# A minibinder against a carboxymuconolactone decarboxylase-like protein

A phenylalanine near the end of a helix stands out in a stretch of the target otherwise rich in glutamate and alanine. That target is a carboxymuconolactone decarboxylase-like domain-containing protein from Actinomycetes, and variants of a 79-residue helical minibinder were ranked against it.

Target sequence: MTSRRPMSATTSEGCQMNGTNDGEATPPPTVSRRDRGIAAYARIFALPEQEVPAAFAELVGPEFAEEALQAAGGAGWWHPALTARDRSIAIITALACQGVADKRLRTHVRLGMRHGLDQDALTALAALLAGYIGYPRASITMETIKDEYAHTDRTEP

Starting binder sequence: NEFLDAARALIDALQPTADWSEELLKLLEYYKTAADLYAEDGENGEESDAAFYEKALKRMAVRLIGYYEEYLEWAAENN

A model of the two together, with the target as the first chain:
Amino acid sequence: MTSRRPMSATTSEGCQMNGTNDGEATPPPTVSRRDRGIAAYARIFALPEQEVPAAFAELVGPEFAEEALQAAGGAGWWHPALTARDRSIAIITALACQGVADKRLRTHVRLGMRHGLDQDALTALAALLAGYIGYPRASITMETIKDEYAHTDRTEP
Amino acid sequence: NEFLDAARALIDALQPTADWSEELLKLLEYYKTAADLYAEDGENGEESDAAFYEKALKRMAVRLIGYYEEYLEWAAENN
């Protein structure tokens, strides 16, 4: 029983993956609500699932972390009616509206990029938001997008 | 942190091959991403975010180094 199998063929099948992010596959339906929340926060924190509960509890305390894991395992994060891309748009919008400009915004911009929001899409999102939240908050969002896209270019080569 | 610096240098030198399992390739990807976030947060003056990644990075580094040693043993037996 070895785990020596080569990495499986990557996304060479790239025909029609509508509304699905194969690199961010939905956890199987047999996993618990808490485990689905752990899977969601693993994506948010860019950590393996095994590291998430302890890291989160150290960040915000064990009681808040547990509630957040249970919430992330619920209907919002994994509901099939919204793609991962749709959810990232909604979360980035909510953070921008609140004027959040720290690691929370950076984290969700980066996650949105993994969910299929390229630089053109994120720029269009910031431009749209300017009419609704004002240019100061929208420009902070735009700066974050440019910074995260530049980091992705440096780490891709 | 001297341990993380030394571990980062060793792990950056690792060369993934087709023989690496999907699980270990993902662990390497997670480690590199978290290490970049750890360094970036320190540069931005967000010390609490650096502490957030520090313990996870140490555990991931230990697992990656252990895998590299197992891979070397496998390669010596299977080359």
């Amino acid at each position: 029983m070895t785990s020596r199998r080569p990495m499986s063929a990557t996304t060479s099948e790239g025909c029609q993956m509508n509304g699905t992010n194969d690199g961010e596959a939905t956890p199987p339906p047999t996993v618990s609500r808490r485990d689905r929340g752990i899977a969601a926060y693993a994506r948010i924190f860019a950590l393996p699932e095994q590291e998430v509960p302890a890291a989160f509890a150290e960040l915000v305390g064990p009681e808040f972390a547990e509630e957040a894991l249970q919430a992330a395992g619920g209907a919002g994060w994994w509901h099939p009616a919204l793609t991962a891309r749709d959810r990232s748009i909604a979360i980035i919008t909510a953070l921008a509206c609140q004027g959040v400009a720290d690691k929370r915004l950076r984290t969700h911009v980066r996650l949105g990029m993994r969910h299929g929001l390229d630089q053109d899409a994120l720029t269009a999102l910031a431009a749209l938001l300017a009419g609704y939240i004002g240019y100061p908050r929208a420009s902070i969002t735009m700066e974050t997008i440019k910074d995260e896209y530049a980091h992705t270019d440096r780490t891709e080569p | 942190n001297e341990f993380l610096d030394a571990a980062r240098a060793l792990i950056d030198a690792l060369q993934p091959t087709a023989d690496w399992s999907e699980e270990l390739l993902k662990l390497l990807e997670y480690y590199k991403t978290a290490a970049d976030l750890y360094a970036e947060d320190g540069e931005n003056g967000e010390e609490s975010d650096a502490a957030f990644y520090e313990k996870a990075l140490k555990r991931m580094a230990v697992r990656l180094i252990g895998y590299y040693e197992e891979y070397l043993e496998w390669a010596a037996e299977n080359n």

All structures and changes in binding described here were predicted by a model, and none was measured at the bench. Each round made one or more replacements in the baseline, meaning the best design up to that point, and was judged against it.

## Helix 3 and the near end of helix 2

Round 1 made Ala56Lys in helix 3 of the binder, and the variant underperformed the starting design in silico. The replacement exchanged a methyl group for a long, positively charged side chain. The model could not place either design on the target with confidence, so there were no reliable contacts to explain the loss. Ala56 stayed.

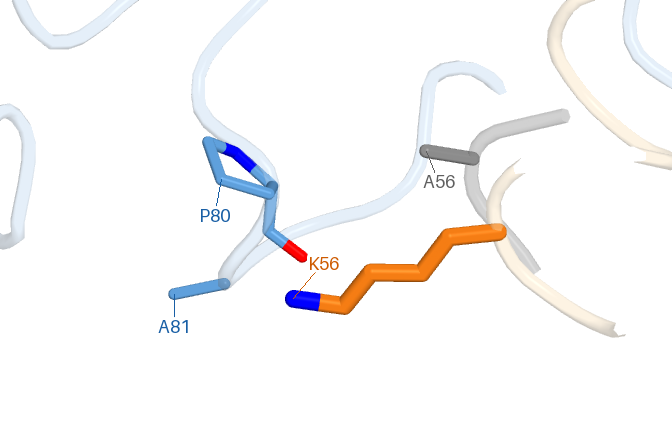
Ala56Lys is shown with target Pro80 and Ala81, the old binder laid onto the new pose, with the old side chain in gray, the new one in orange and target residues in blue. In every panel, a dashed line is a polar contact in that particular model; a bond that most other predictions lack is treated as absent in the text.

Leu25Ile, in helix 2, left the binder about as likely to bind, by the model, in round 2. Isoleucine keeps the size and hydrophobicity of leucine but branches closer to the backbone. The binder's position on the target remained uncertain, and the replacement was not kept.

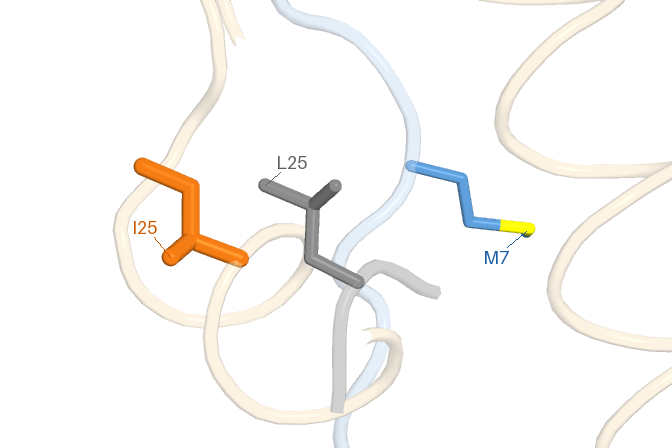
Leu25Ile is shown with Met7 of the target.

Round 3 returned to helix 3 with Ala56Glu, which made binding less likely, by the model. Again there was no trustworthy pose to inspect. Since both lysine and glutamate had fared worse than alanine, the trouble may have been a long, charged side chain of either sign.

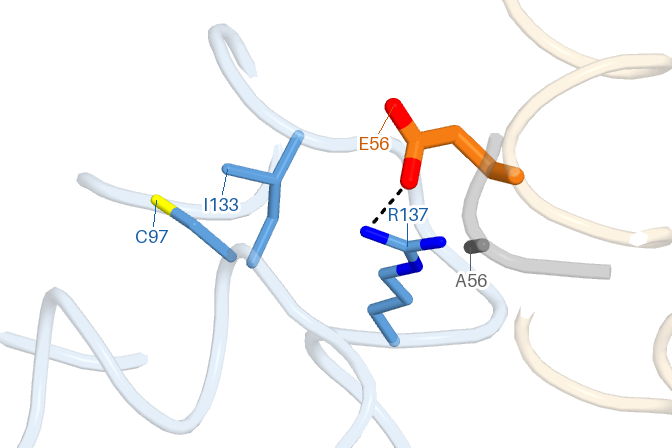
Ala56Glu is shown with target Cys97, Ile133 and Arg137, the old binder superimposed on the new pose.

In round 4, Arg59Ala, one turn farther along helix 3, underperformed in silico. It removed a positive charge and most of a long side chain. That suggested the arginine contributed something, but without a settled pose no partner could be assigned to it. The starting design remained the baseline.

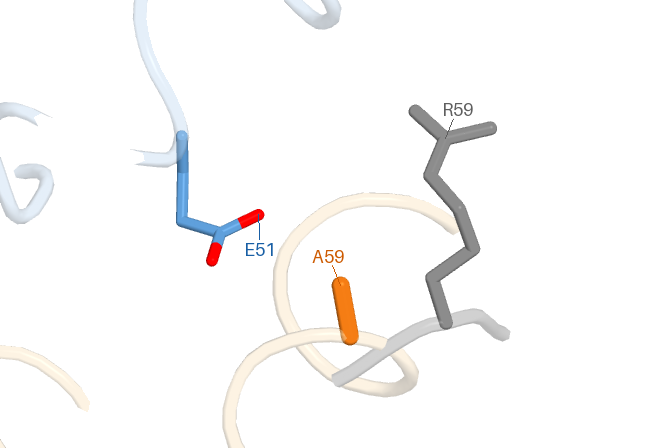
Binder Arg59Ala is shown with Glu51 of the target.

Round 5 made Asp49Trp near the beginning of helix 3, and by the model the variant was far more likely to bind. The binder now had a well-defined pose, in which Trp49 lay against target Phe45, Leu59, Lys103 and Arg104.

The chemistry of that patch offered a plausible reason. Phenylalanine and leucine present nonpolar surface, and lysine and arginine have long aliphatic stems on which a flat indole ring can rest. Aspartate might have complemented the positive charges, but it is short and costly to strip of water. The Trp49 design became the baseline.

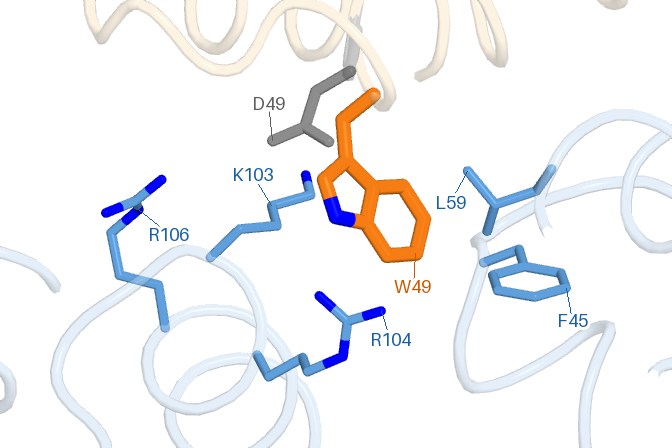
Asp49Trp is shown among target Phe45, Leu59, Lys103, Arg104 and Arg106.

## The middle of helix 2

Tyr31Phe, in round 6, performed on a par with the new baseline in silico. Neither ring made a consistent contact with the target, so the missing hydroxyl had no evident role at the interface. Elsewhere, binder Tyr67 came to rest on target Ser8, without a clear benefit. Tyr31 was retained.

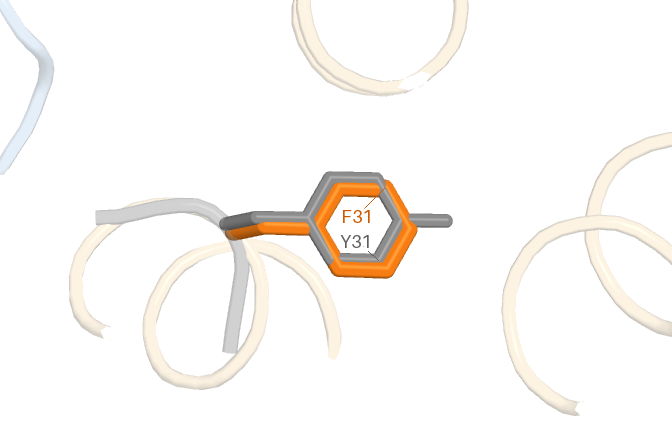
Tyr31Phe is shown with the old binder laid onto the new pose and no target residue near enough to draw.

Round 7 tried Asp36Asn, and the modelled likelihood of binding hardly moved. The replacement removed a negative charge while keeping nearly the same shape, at a position where neither residue steadily engaged the target. A hydrogen bond from binder Glu40 to target His151 disappeared, which suggested that the interface did not depend heavily on it. Asp36 stayed.

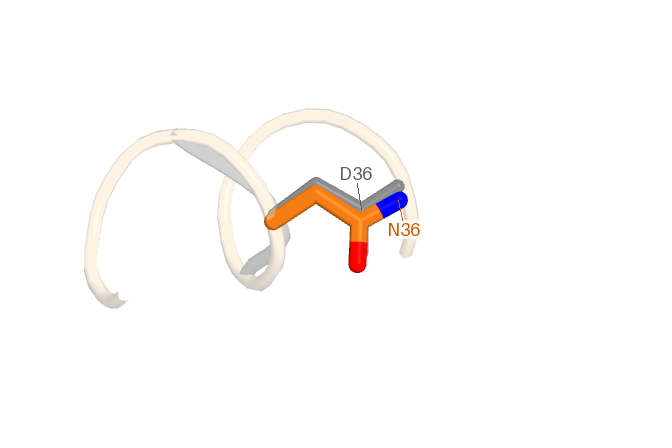
Asp36Asn is shown with the old binder superimposed on the new pose and no target residue within drawing range.

## Helix 3 opposite target Phe45, Leu47 and Glu51

In round 8, Ala56Val came out about level with the baseline in silico. Binder Ala56 touched target Leu47, and valine kept that contact while also reaching target Glu51. Together with the lysine and glutamate results, this suggested a preference for a small nonpolar residue beside the leucine, although the charged variants had been tested before Trp49 was present. Alanine was kept.

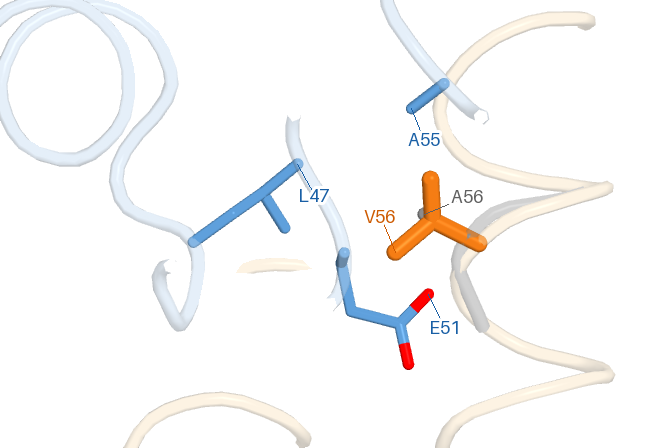
Ala56Val is shown with target Leu47, Glu51 and Ala55, the old binder laid onto the new pose.

Round 9 made Phe52Tyr, and the design became far less likely to bind, by the model. Binder Phe52 had nestled among target Phe45, Leu47, Ala55 and Leu59, an entirely nonpolar set of neighbours. With tyrosine, the model no longer settled on a pose. The only chemical difference was a hydroxyl at the tip of the ring, which probably either lacked room or would have been buried without a hydrogen-bonding partner. The replacement was dropped.

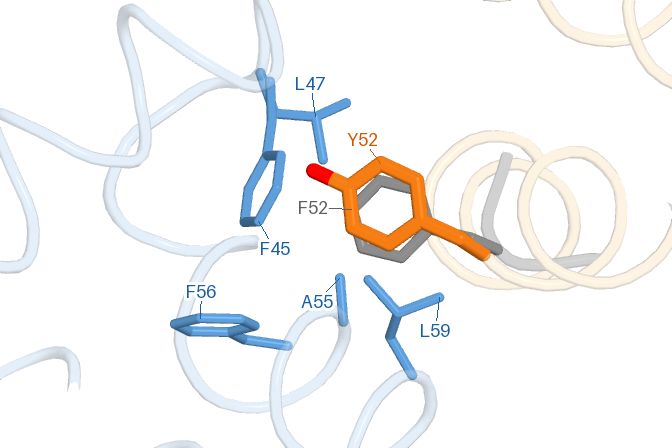
Phe52Tyr is shown with target Phe45, Leu47, Ala55, Phe56 and Leu59, the variant laid onto the earlier design's pose.

Round 10 combined Tyr53Ile with Arg59Trp, and the pair underperformed in silico by a wide margin. In the baseline, binder Tyr53 hydrogen-bonded to the backbone of target Phe45 and leaned on target Leu47. Binder Arg59 lay along target Glu51 and formed salt bridges with both it and target Glu58.

The variant could not be placed reliably. An isoleucine side chain cannot make the tyrosine's hydrogen bond, and tryptophan has no charge to offer the glutamates, so either replacement could have done the damage. The earlier Arg59Ala result was consistent with a role for the arginine, but this round could not divide the blame. Neither replacement was kept.

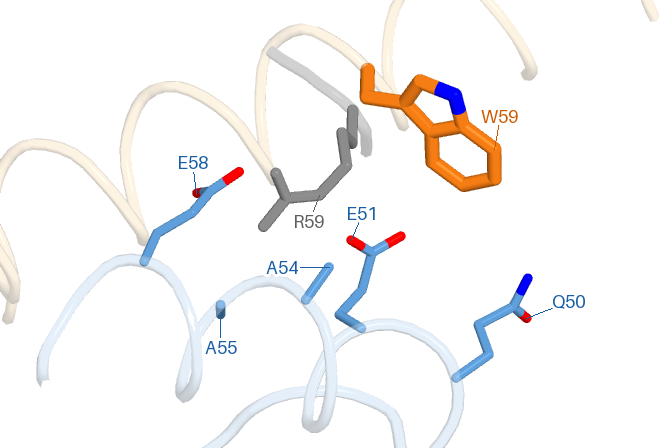
Binder Arg59Trp is shown with target Gln50, Glu51, Ala54, Ala55 and Glu58, the variant superimposed on the earlier design's pose.

Phe52Met, in round 11, outperformed the baseline in silico. Methionine kept the contacts with target Phe45, Ala55 and Leu59 and gave up the one with Leu47, so the gain was not a matter of reaching more residues. A reading that fitted phenylalanine, tyrosine and methionine alike was that the patch favored nonpolar side chains and accommodated a flexible one more easily than a rigid ring. Met52 joined Trp49 in the baseline.

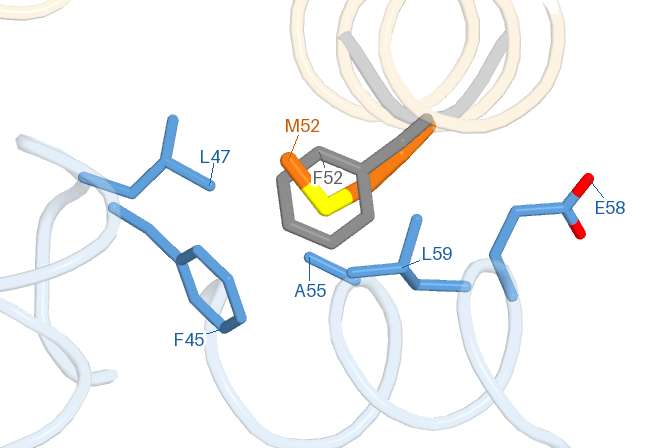
Phe52Met is shown with target Phe45, Leu47, Ala55, Glu58 and Leu59, the old binder laid onto the new pose.

## The rim around target Glu58 and the helix 2 flank

Round 12 paired Leu37Tyr in helix 2 with Lys55Thr in helix 3, giving a design about as likely to bind as the baseline, by the model. Binder Leu37 had only grazed target Phe45, Ala46, Lys103 and Arg110, whereas tyrosine rested against Arg110. At binder position 55, threonine lost the lysine's salt bridge to target Glu58 but still touched that residue, along with target Ala54.

Other contacts shifted too. Binder Trp49 reached target Thr107, binder Ala51 met target Glu58, and binder Arg59 met target Ala54, while binder Trp74 left target Arg4. The replacements may have offset each other, or each may have been neutral. Neither was carried forward.

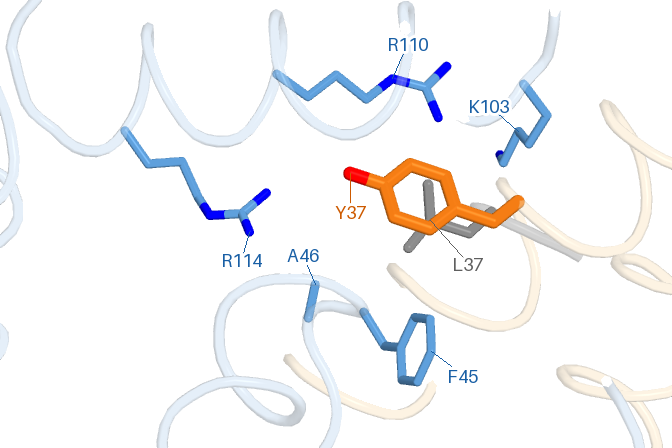
Leu37Tyr is shown with target Phe45, Ala46, Lys103, Arg110 and Arg114.

In round 13, Ala51Arg in helix 3 made no appreciable difference in silico. The alanine had scarcely reached target Glu58, while arginine lay against it and formed a salt bridge. Binder Arg63 also gained a hydrogen bond to target Gln50, and binder Trp74 lost its contact with target Arg4. Ion pairs at the edge of an interface compete with water, which may explain why this one earned so little. The baseline was unchanged.

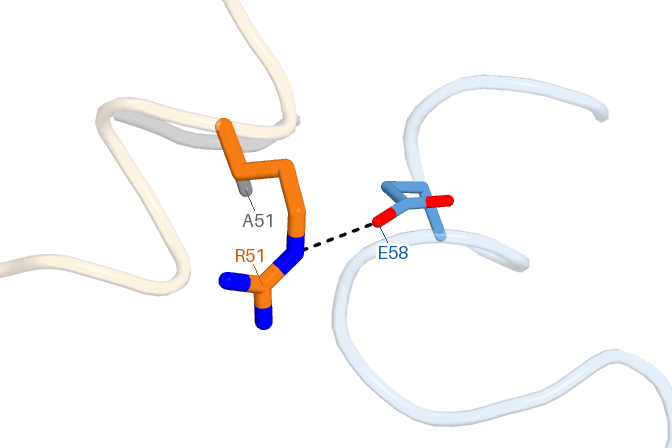
Binder Ala51Arg is shown with Glu58 of the target.

Round 14 made Gly42Val toward the far end of helix 2, and the model found binding about equally likely. Neither residue held a steady contact with the target. Binder Trp74 again parted from target Arg4 at no evident cost, suggesting that this contact was a minor one. Gly42 stayed.

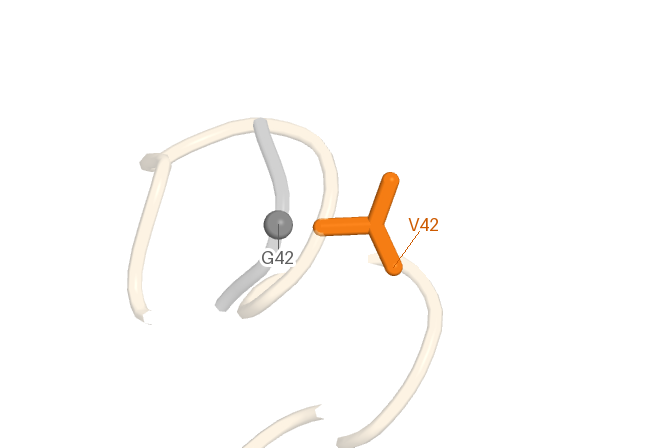
Gly42Val is shown with no target residue close enough to be drawn.

Round 15 combined Leu28Tyr in helix 2 with Ala51Arg, and the variant outperformed the baseline in silico. Binder Arg51 lay against target Glu58, this time without a salt bridge, and binder Arg59 gained close packing against target Glu51. Binder position 28 had no consistent target contact as either leucine or tyrosine.

Because Ala51Arg alone had been neutral, the gain appeared to require Tyr28, either by itself or together with the arginine. The tyrosine might have adjusted how the binder's helices sat against each other, but the contacts did not establish a mechanism, and Leu28Tyr was never tested alone. Both replacements entered the baseline.

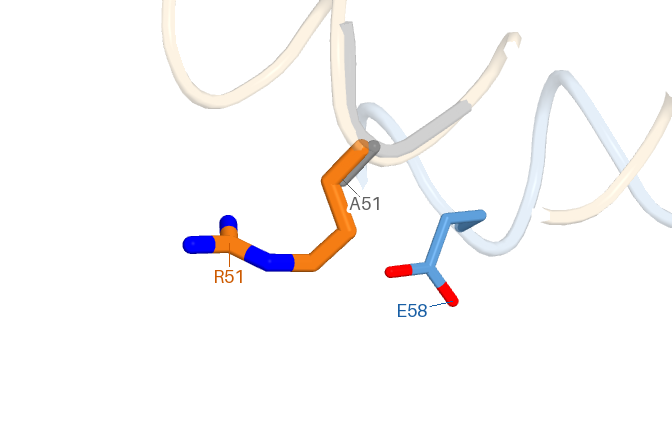
Ala51Arg, one of this round's binder replacements, is shown with target Glu58.

Round 16 made Glu23Arg and Tyr30Phe, both in helix 2, and the result roughly matched the baseline in silico. Binder position 23 made no steady target contact with either charge. Phe30 covered target Ala46, Leu47 and Pro48 just as Tyr30 had, which suggested that this contact relied on the ring and had little need of the hydroxyl. Neither replacement was kept.

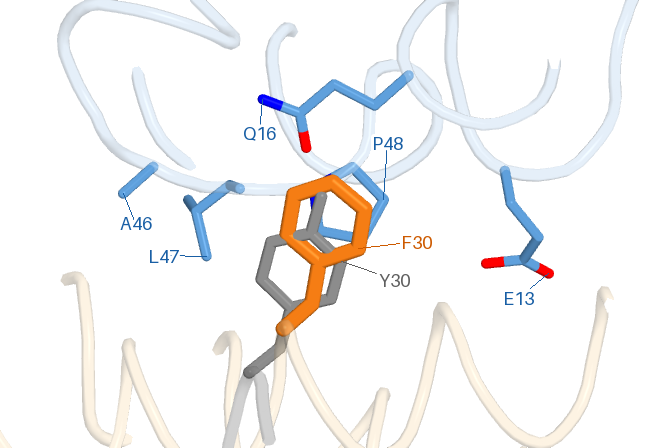
Tyr30Phe is shown with target Glu13, Gln16, Ala46, Leu47 and Pro48.

## The whole interface

The best design overall was that of round 15, carrying Leu28Tyr, Asp49Trp, Ala51Arg and Phe52Met. By the model it was far more likely to bind than the start, and its interface was predicted with confidence.

Final binder sequence: NEFLDAARALIDALQPTADWSEELLKLYEYYKTAADLYAEDGENGEESWARMYEKALKRMAVRLIGYYEEYLEWAAENN

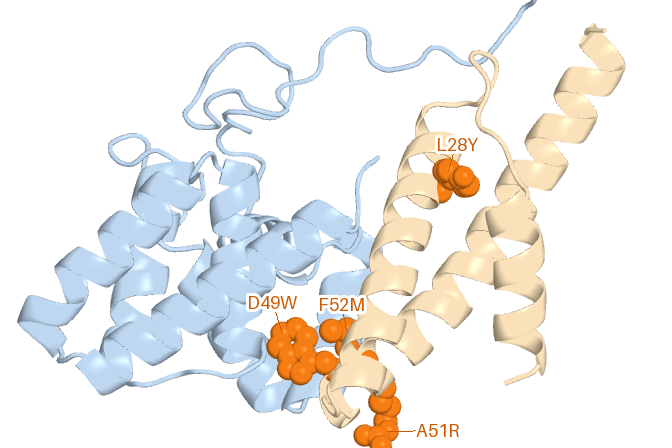
The final complex is shown with the target in pale blue, the binder in pale orange and the side chains that differ from the start as orange spheres.

Helix 3 supplied the centre of the modelled interface. Binder Trp49 sat against target Phe45, Leu59, Lys103 and Arg104, and binder Met52 now touched target Phe45, Ala55 and Glu58. Binder Tyr53 hydrogen-bonded to the backbone of the same phenylalanine. Beside it, the target loop from Ala46 to Pro48 was covered by binder Tyr30, Tyr53, Ala56 and Met60.

Complementary charges flanked this core. On one side, binder Lys55 paired with target Glu58, and binder Arg59 and Arg63 with target Glu51. On the other, binder Glu40, Asp41 and Glu46 paired with target Arg110, Lys103 and Arg106, respectively, although no round tested those acidic positions.

## What the surface around target Phe45 asks of a binder

Above all, the predictions favored nonpolar cover for target Phe45 and Leu59, with a large aromatic side chain at binder position 49 and a hydrophobic one at 52, where methionine did better than phenylalanine. They also favored a small nonpolar residue at binder position 56 and arginine at 59, facing the target's glutamates. Keeping Tyr53 looked prudent, though it was only replaced as part of a pair, and the support for Tyr28 and Arg51 likewise applied to the two together. Either tyrosine or phenylalanine appeared to serve at position 30.

On the binder, the predictions disfavored a ring hydroxyl at 52, a long charged residue at 56, and the loss of Arg59, whether alone or with Tyr53. Extra contacts around the rim, even a salt bridge, were not enough by themselves to improve predicted binding.